Fitting a nanobody to a Streptomyces VOC family protein

The site on this target, a VOC family protein from Streptomyces, poses a mixed chemical problem. Aromatic and aliphatic side chains, which favor burial, lie alongside serines and exposed backbone, which need hydrogen-bond partners if water is displaced. A binder has to accommodate both.

The target sequence, possibly one domain of the protein, is MLGDSRGSSGDSVDDIDRAVGELAARGVVFERYEAFDQDAKGIAREAPGPAIAWFKDPAGNIVSVLQPNGT

The starting nanobody is QVQLVESGGGSVQAGGSLRLSCAASGKTDLIYGMGWFRQAPGKEREGVAALSTSDGSTYYADSVKGRFTVSLDNAKNTVYLQMNSLKPEDTALYYCAASHYFSRKLPFKLPYEYWGQGTQVTVSA

Predicted structure:
């Protein structure tokens, strides 16, 4: 019961391409930032950090989906 | 899953100094950017100082360069803002923020996901 804490920001996933695709299919609009190197889905993959994409919740807070390195 | 708690705010006369602390807890191993922001009443929130956790690079707003210093204590997961030569215009609510991403191009425009509650700094003339 106490495994996942889905109400928190920064959701880790094991396949970010799939996770972003599924969220986009549900109508989630991923944020794009002019200065960042993001692919067509909005995923940034610059080292040393994880592969990551962002969207806003209904209140306007930044929420990320990320794939930790080595996953 | 990252919590940020600021402390160290207070009242000081112009020319004085304060040191703010931001203790990070939770899953901090994927935090790559940390920053200090401030907001005075009736004004937009603005970036003050930012730091890359990967290489320790620091960045400052022009209005605070030479007066403020941001630093990181990795062992304590704590970011500090040393504020010297304080001016009345530095009066604001100061926030710590953290991001899973860092870019040196726009250190104050990162997608900061986690925010502290803020700590008040008041500088009297």
């Amino acid at each position: 019961m106490l495994g996942d804490s889905r109400g928190s920001s920064g959701d880790s996933v094991d396949d970010i391409d799939r996770a972003v695709g599924e969220l986009a299919a549900r109508g989630v609009v991923f944020e794009r930032y002019e200065a960042f190197d993001q692919d067509a889905k909005g995923i940034a993959r610059e080292a040393p950090g994880p592969a990551i994409a962002w969207f806003k919740d209904p209140a306007g807070n930044i929420v990320s989906v990320l794939q930790p390195n080595g996953t | 899953q990252v919590q940020l708690v600021e402390s160290g705010g207070g009242s000081v006369q112009a020319g004085g100094s304060l040191r703010l602390s931001c203790a990070a807890s939770g899953k901090t191993d994927l935090i790559y950017g940390m920053g200090w922001f401030r907001q005075a009443p009736g004004k937009e929130r603005e970036g003050v100082a930012a730091l890359s956790t990967s290489d320790g690079s620091t960045y400052y707003a022009d209005s605070v360069k030479g007066r403020f210093t941001v630093s990181l204590d990795n062992a304590k997961n704590t970011v500090y803002l040393q504020m010297n030569s304080l001016k009345p215009e530095d009066t604001a609510l100061y926030y710590c923020a953290a991001s899973h991403y860092f870019s040196r191009k726009l250190p104050f425009k990162l997608p900061y996901e986690y925010w502290g509650q803020g700590t008040q700094v008041t500088v009297s003339a």

Numbering runs sequentially along each chain, with no antibody scheme. The nanobody engages mainly through CDR3, which covers target Y33, F36, I52 and W54 and forms hydrogen bonds around target S9 and S64. CDR1 meets target P48 to P50 and P68. Each candidate is built on the best design so far, the incumbent, and compared with it. All structures and outcomes here are model predictions, untested at the bench.

The first candidate is Y32F, in CDR1, where the tyrosine lies against target P48, G49 and P50. It performs on a par with the starting design in silico, so the incumbent stays. Phenylalanine covers the same stretch, which suggests that the hydroxyl contributes little.

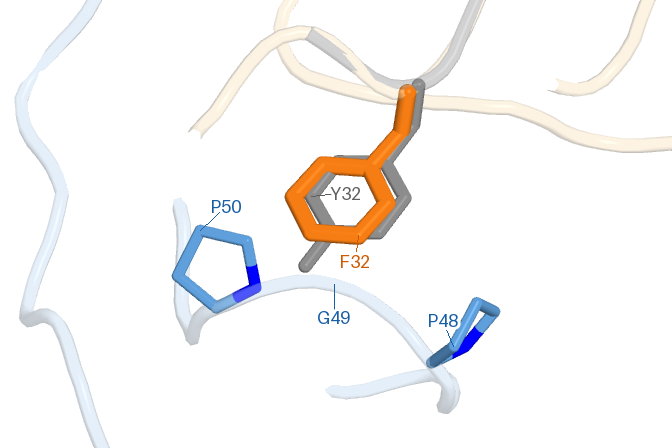
Y32F beside target P48, G49 and P50, with the old side chain gray, the new one orange and the target's residues blue. Dashes in these pictures mark polar contacts in a single prediction; the text goes by what most predictions agree on, which may be fewer bonds.

H100R+L110F+E113D alters CDR3. Binder H100 rests on target I52 and L66, L110 grazes target F36, and E113 hydrogen-bonds to target S9, G10 and S64 while lying along I62 and V63. Predicted binding is essentially unchanged, and the candidate is not kept. In a shifted pose, R100 forms a salt bridge with target D11 and F110 meets target A35 and F36, but D113 has no stable contact. Gains and losses may cancel, though the changes cannot be judged separately.

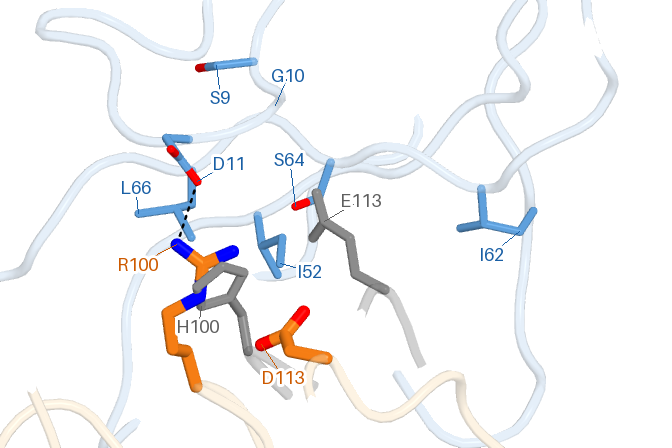
H100R and E113D with target S9, D11, I52, S64 and L66.

Y101V changes a CDR3 tyrosine that contacts target F36, A44 and W54 and hydrogen-bonds to target E46. This candidate outperforms the incumbent in silico and replaces it. Valine keeps F36 and W54 while giving up A44 and the hydrogen bond, and binder L106 picks up target E34. A compact, branched hydrocarbon probably fits against the aromatic rings more comfortably than a long tyrosine does.

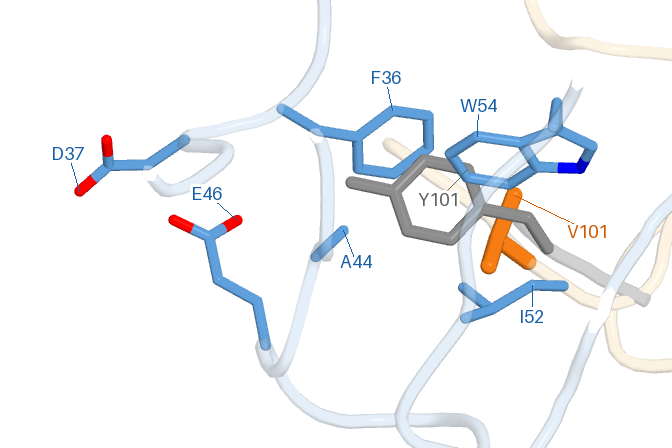
Y101V among target F36, A44, E46, I52 and W54.

Next comes L110M, at a CDR3 leucine that now leans on target F36. The result is expected to be a stronger binder, and M110 is carried forward with V101. Methionine touches the same ring, while binder E113 loses its contact with target I62 and its bond to the S64 backbone. The contacts do not explain the gain, although a flexible, sulfur-containing chain may adapt better to the phenyl ring.

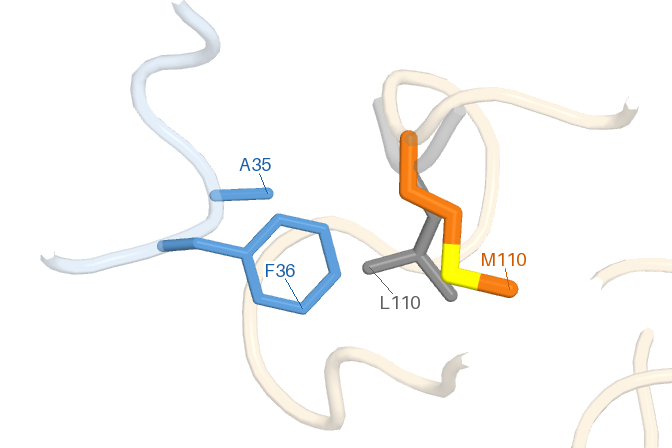
L110M next to target A35 and F36.

In V101T+P111L+Y114R, all within CDR3, the original valine touches target F36 and W54, the proline sits against target Y33, F36 and W54, and the tyrosine only brushes target G10. The combination underperforms badly in silico. The pose moves: T101 trades W54 for I52, L111 still reaches the proline's aromatic partners, and R114 finds no lasting partner. A hydroxyl in a nonpolar spot or the loss of proline's rigidity could be responsible, but this candidate cannot tell us which.

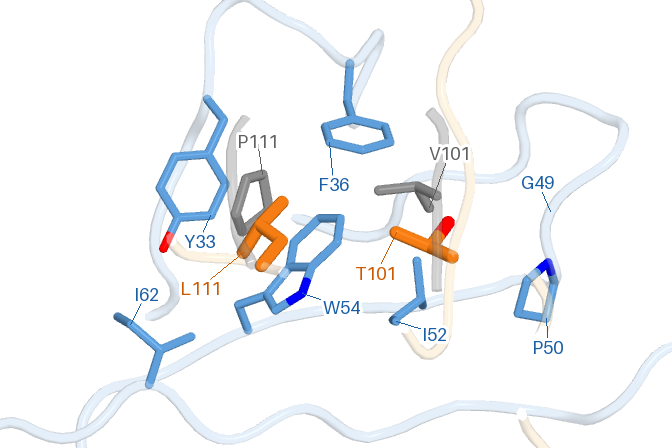
P111L and V101T near target Y33, F36, I52 and W54.

P111D alters only the proline that nestles against target Y33, F36 and W54. A far weaker binder is expected. The variant cannot be placed reliably on the target, so there are no new contacts to read. A carboxylate would be costly to bury among aromatic rings, and removing proline may also loosen the loop.

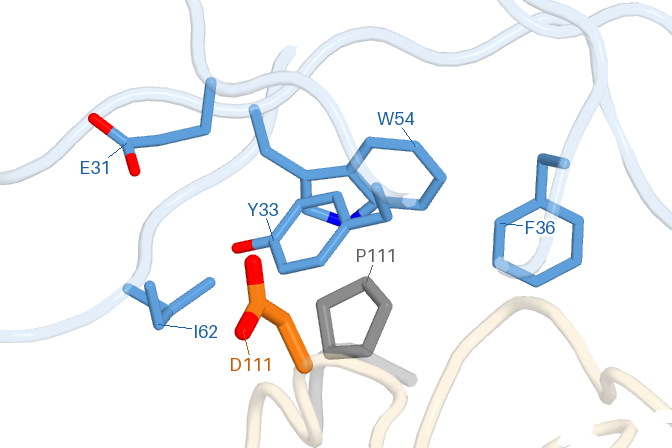
P111D, laid onto the earlier design's pose, with target Y33, F36 and W54.

With S103P, the change falls on a CDR3 serine that touches target F36. The candidate underperforms the incumbent in silico. Proline keeps F36 and adds target A35, so lost contact is not the evident cause. Its ring removes a backbone NH and restricts the chain, which may not suit this part of the loop.

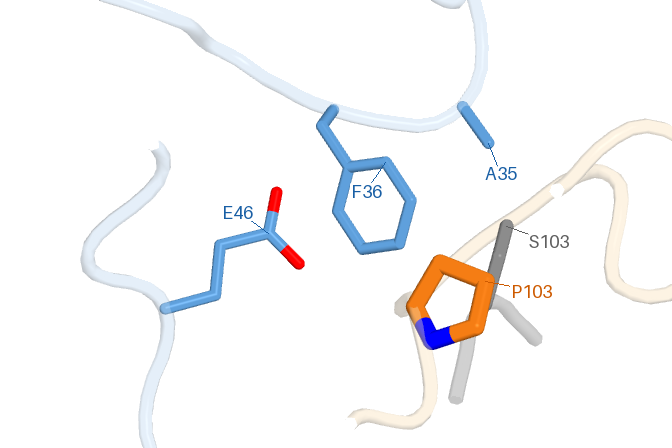
S103P beside target A35, F36 and E46.

E113N replaces a CDR3 glutamate that, in the incumbent, lies against target S64 and hydrogen-bonds to it. The prediction is for a weaker binder. Asparagine still makes a hydrogen bond to S64, but it is shorter and neutral, and no longer fits closely against the serine. Simply having the bond seems insufficient.

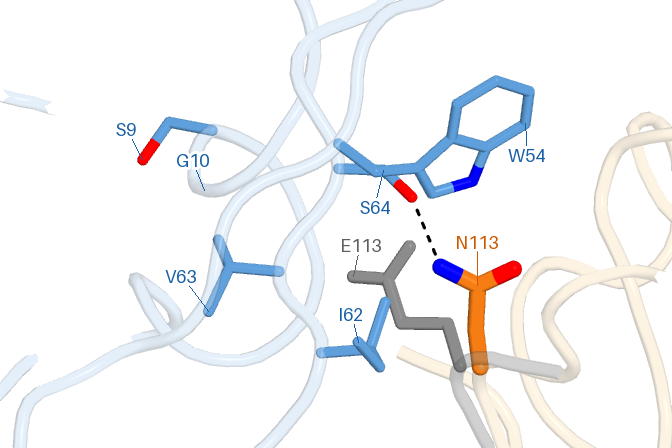
E113N with target S9, G10, W54, I62 and S64.

E113D shortens the same side chain, the partner of target S64, while keeping its charge. In silico it underperforms by a wide margin. Aspartate makes only glancing contact with target S9 and S64, and a new bond from binder S103 to the target A35 backbone does not make up for it. The carboxylate probably falls short of its partner. The earlier combination containing D113 held level, but it had a different background and accompanying changes that may have compensated.

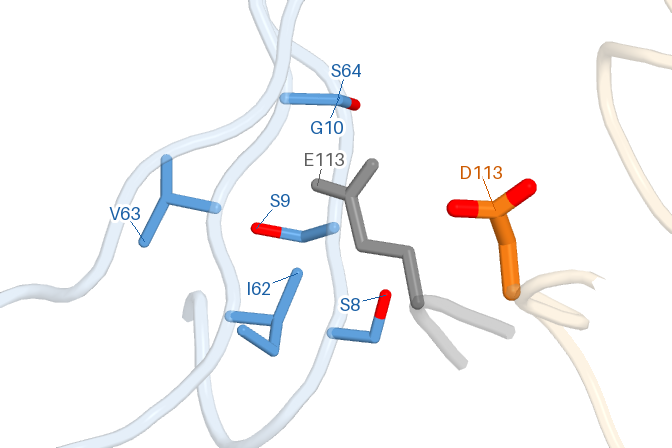
E113D near target S9, G10, I62 and S64.

E113Q keeps the length of the glutamate that bonds to target S64 and removes its charge. This candidate is expected to bind more weakly than the incumbent. Glutamine merely skims target W54, I62 and S64, although binder V101, F102 and S103 gain contacts elsewhere. Taken together, the substitutions suggest that the position needs both glutamate's reach and its carboxylate, a good acceptor for a serine hydroxyl.

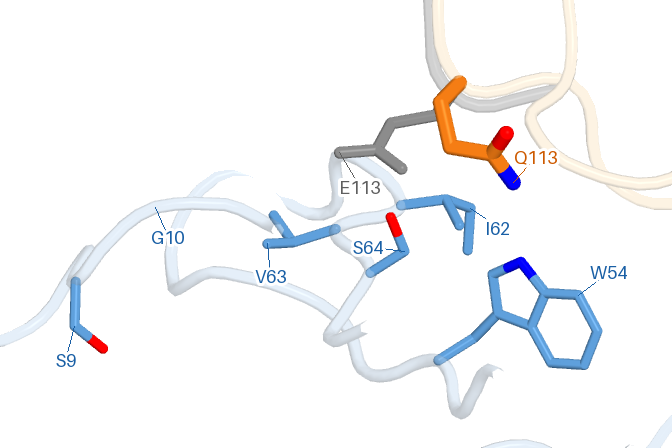
E113Q alongside target S9, W54, I62 and S64.

S54R+M110Y+P111L spans CDR2 and CDR3. Binder S54 touches target P48, M110 touches target F36, and P111 meets target Y33, F36 and W54. The candidate is expected to be a much weaker binder. No dependable binding arrangement emerges. Every change adds bulk, so crowding is plausible, and the proline is again missing, but the blame cannot be assigned to one position.

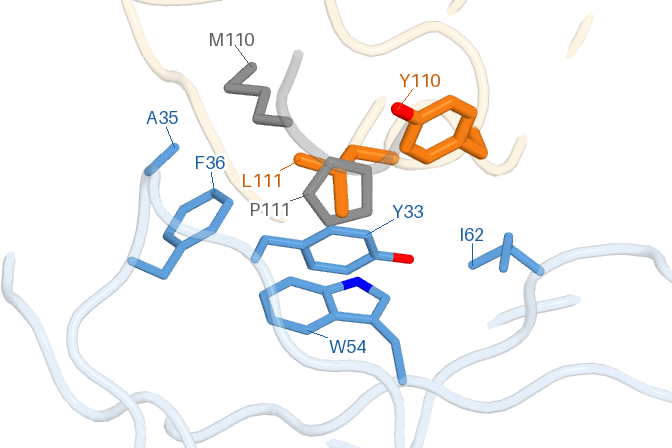
P111L and M110Y with target Y33, A35, F36 and W54.

S103M puts a long, nonpolar side chain in place of the small serine beside target F36. It heavily underperforms the incumbent in silico. Methionine reaches target A35 as well as F36, while binder L106 loses target E34. As with proline, the added contact brings no benefit. Perhaps a larger group here displaces the neighboring part of the loop.

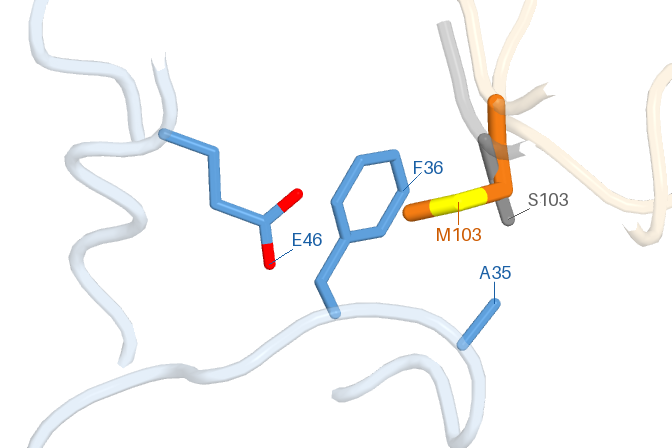
S103M against target A35, F36 and E46.

S103D+K105T+L106Y changes that stretch of CDR3 more broadly. The serine contacts target F36, the lysine lightly touches target E34, and the leucine lies over target E34 and A35. Weaker binding is predicted. D103 meets A35 and F36, T105 makes no steady contact, and Y106 keeps only A35, while binder E113 and Y114 gain contacts around target S9 and G10. Adding an acid and removing a lysine near the acidic E34 could be unfavorable, though neither effect is isolated.

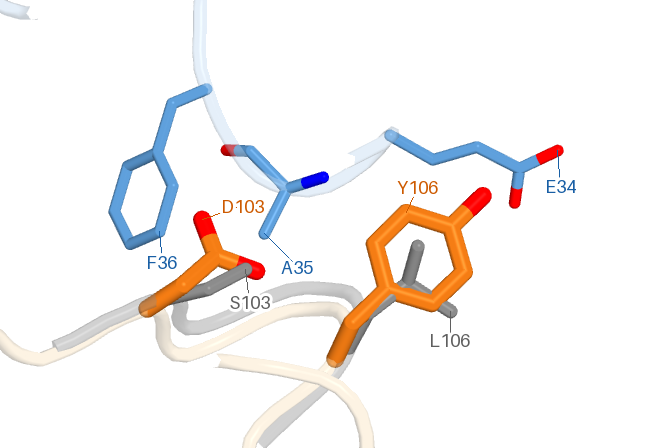
S103D and L106Y by target E34, A35 and F36.

V101Y restores the starting tyrosine, now alongside M110, in place of the valine that touches target F36 and W54. The reversion underperforms sharply in silico. Tyrosine spreads across target F36, A44, E46, I52 and W54, without its original hydrogen bond to E46. Valine has now come out ahead in both backgrounds, which supports the inference that a compact fit matters more here than broad coverage.

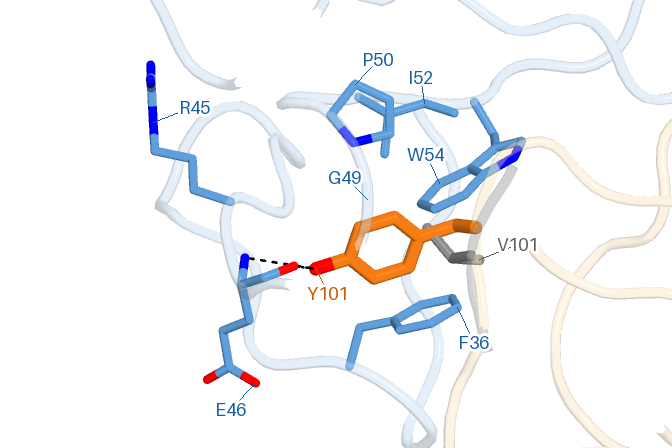
V101Y among target F36, E46, I52 and W54.

Y32K+F102Y+L106M combines changes in CDR1 and CDR3. Binder Y32 covers target P48, G49 and P50, F102 is at the fringe of target F36, and L106 contacts target E34 and A35. Expected to be a stronger binder, this candidate becomes the incumbent with all three changes. K32 has no persistent contact, Y102 stays marginal, and M106 keeps the leucine's partners. The pose shifts, bringing binder E113 and Y114 against target S9. That reseating may account for the gain, but no single change can take the credit.

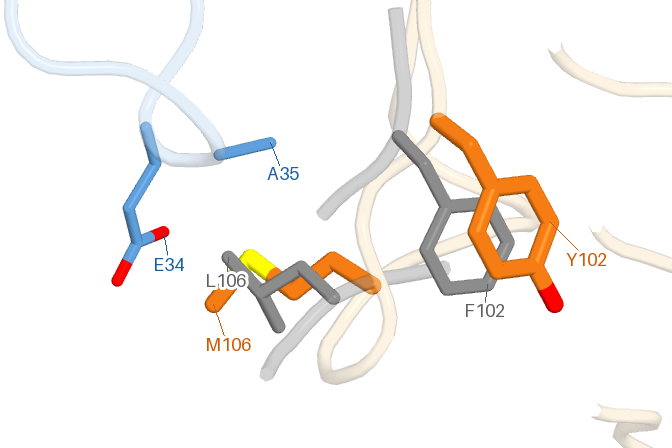
L106M and F102Y with target E34 and A35.

P111L, on its own this time, replaces the proline lying against target Y33, F36 and W54. The variant is expected to bind far more weakly, and its placement on the target becomes uncertain. Because leucine is nonpolar, the earlier aspartate result is unlikely to reflect charge alone. Proline's compact ring and constrained backbone seem to matter, and this change may have been enough to undermine both combinations that contained it.

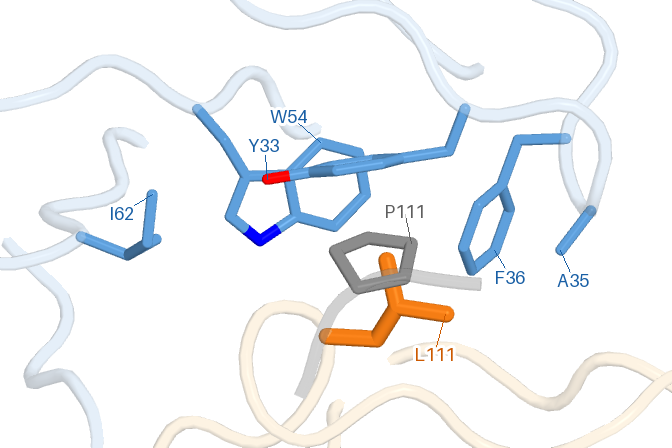
P111L near target Y33, F36, W54 and I62.

K109L changes a CDR3 lysine that has only slight contact with target Y33. It underperforms greatly in silico. Leucine is just as peripheral, yet the pose shifts and binder E113 loses its close contact with target S9. Contacts at position 109 do not explain so large an effect; the lysine may help through loop conformation or its charge near an acidic target.

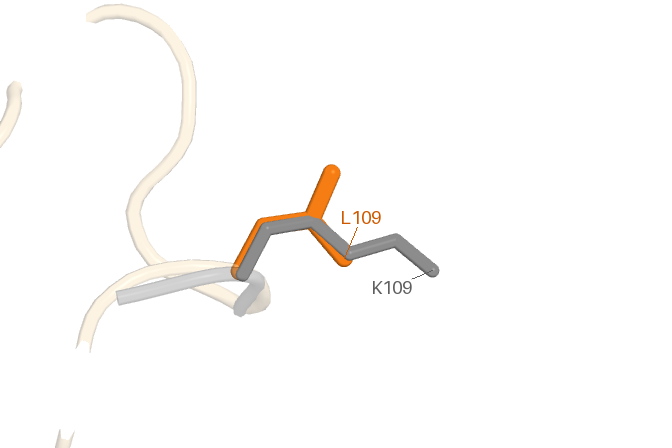
K109L, with no target residue close enough to be drawn.

The best design overall carries Y32K+Y101V+F102Y+L106M+L110M. It far outperforms the starting nanobody in silico, and its interface is predicted with confidence.

Its sequence is QVQLVESGGGSVQAGGSLRLSCAASGKTDLIKGMGWFRQAPGKEREGVAALSTSDGSTYYADSVKGRFTVSLDNAKNTVYLQMNSLKPEDTALYYCAASHVYSRKMPFKMPYEYWGQGTQVTVSA

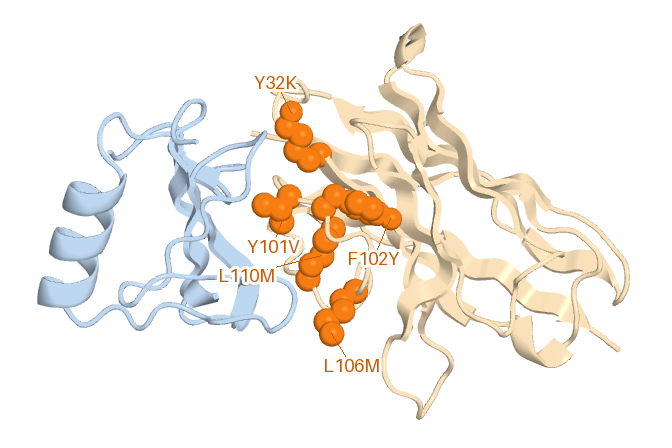
The whole final complex, with the target pale blue, the binder pale orange and the side chains that differ from the start as orange spheres.

What the predictions favor against this target is a closely fitted CDR3 with modest nonpolar side chains over the aromatic patch. Binder P111 sits against target Y33, F36 and W54, V101 against target F36, I52 and W54, and M110 against target F36. Proline is preferred at 111, valine over tyrosine at 101, and methionine over leucine at 110. At the polar edge, they favor glutamate at binder 113 to bond with target S64, accompanied by Y114 at target S9 and G10.

Around that core, the predictions favor keeping the small serine at binder 103 and the lysine at 109. Binder M106 covers target E34 and A35, H100 meets target L66, and L30 meets target P68, though their individual contributions are not established. The aromatic contact at binder 32 appears dispensable, at least in combination with other changes. The things to avoid are replacing P111, shortening or neutralizing E113, putting leucine at 109, and enlarging 101 or 103 merely to touch more of the target.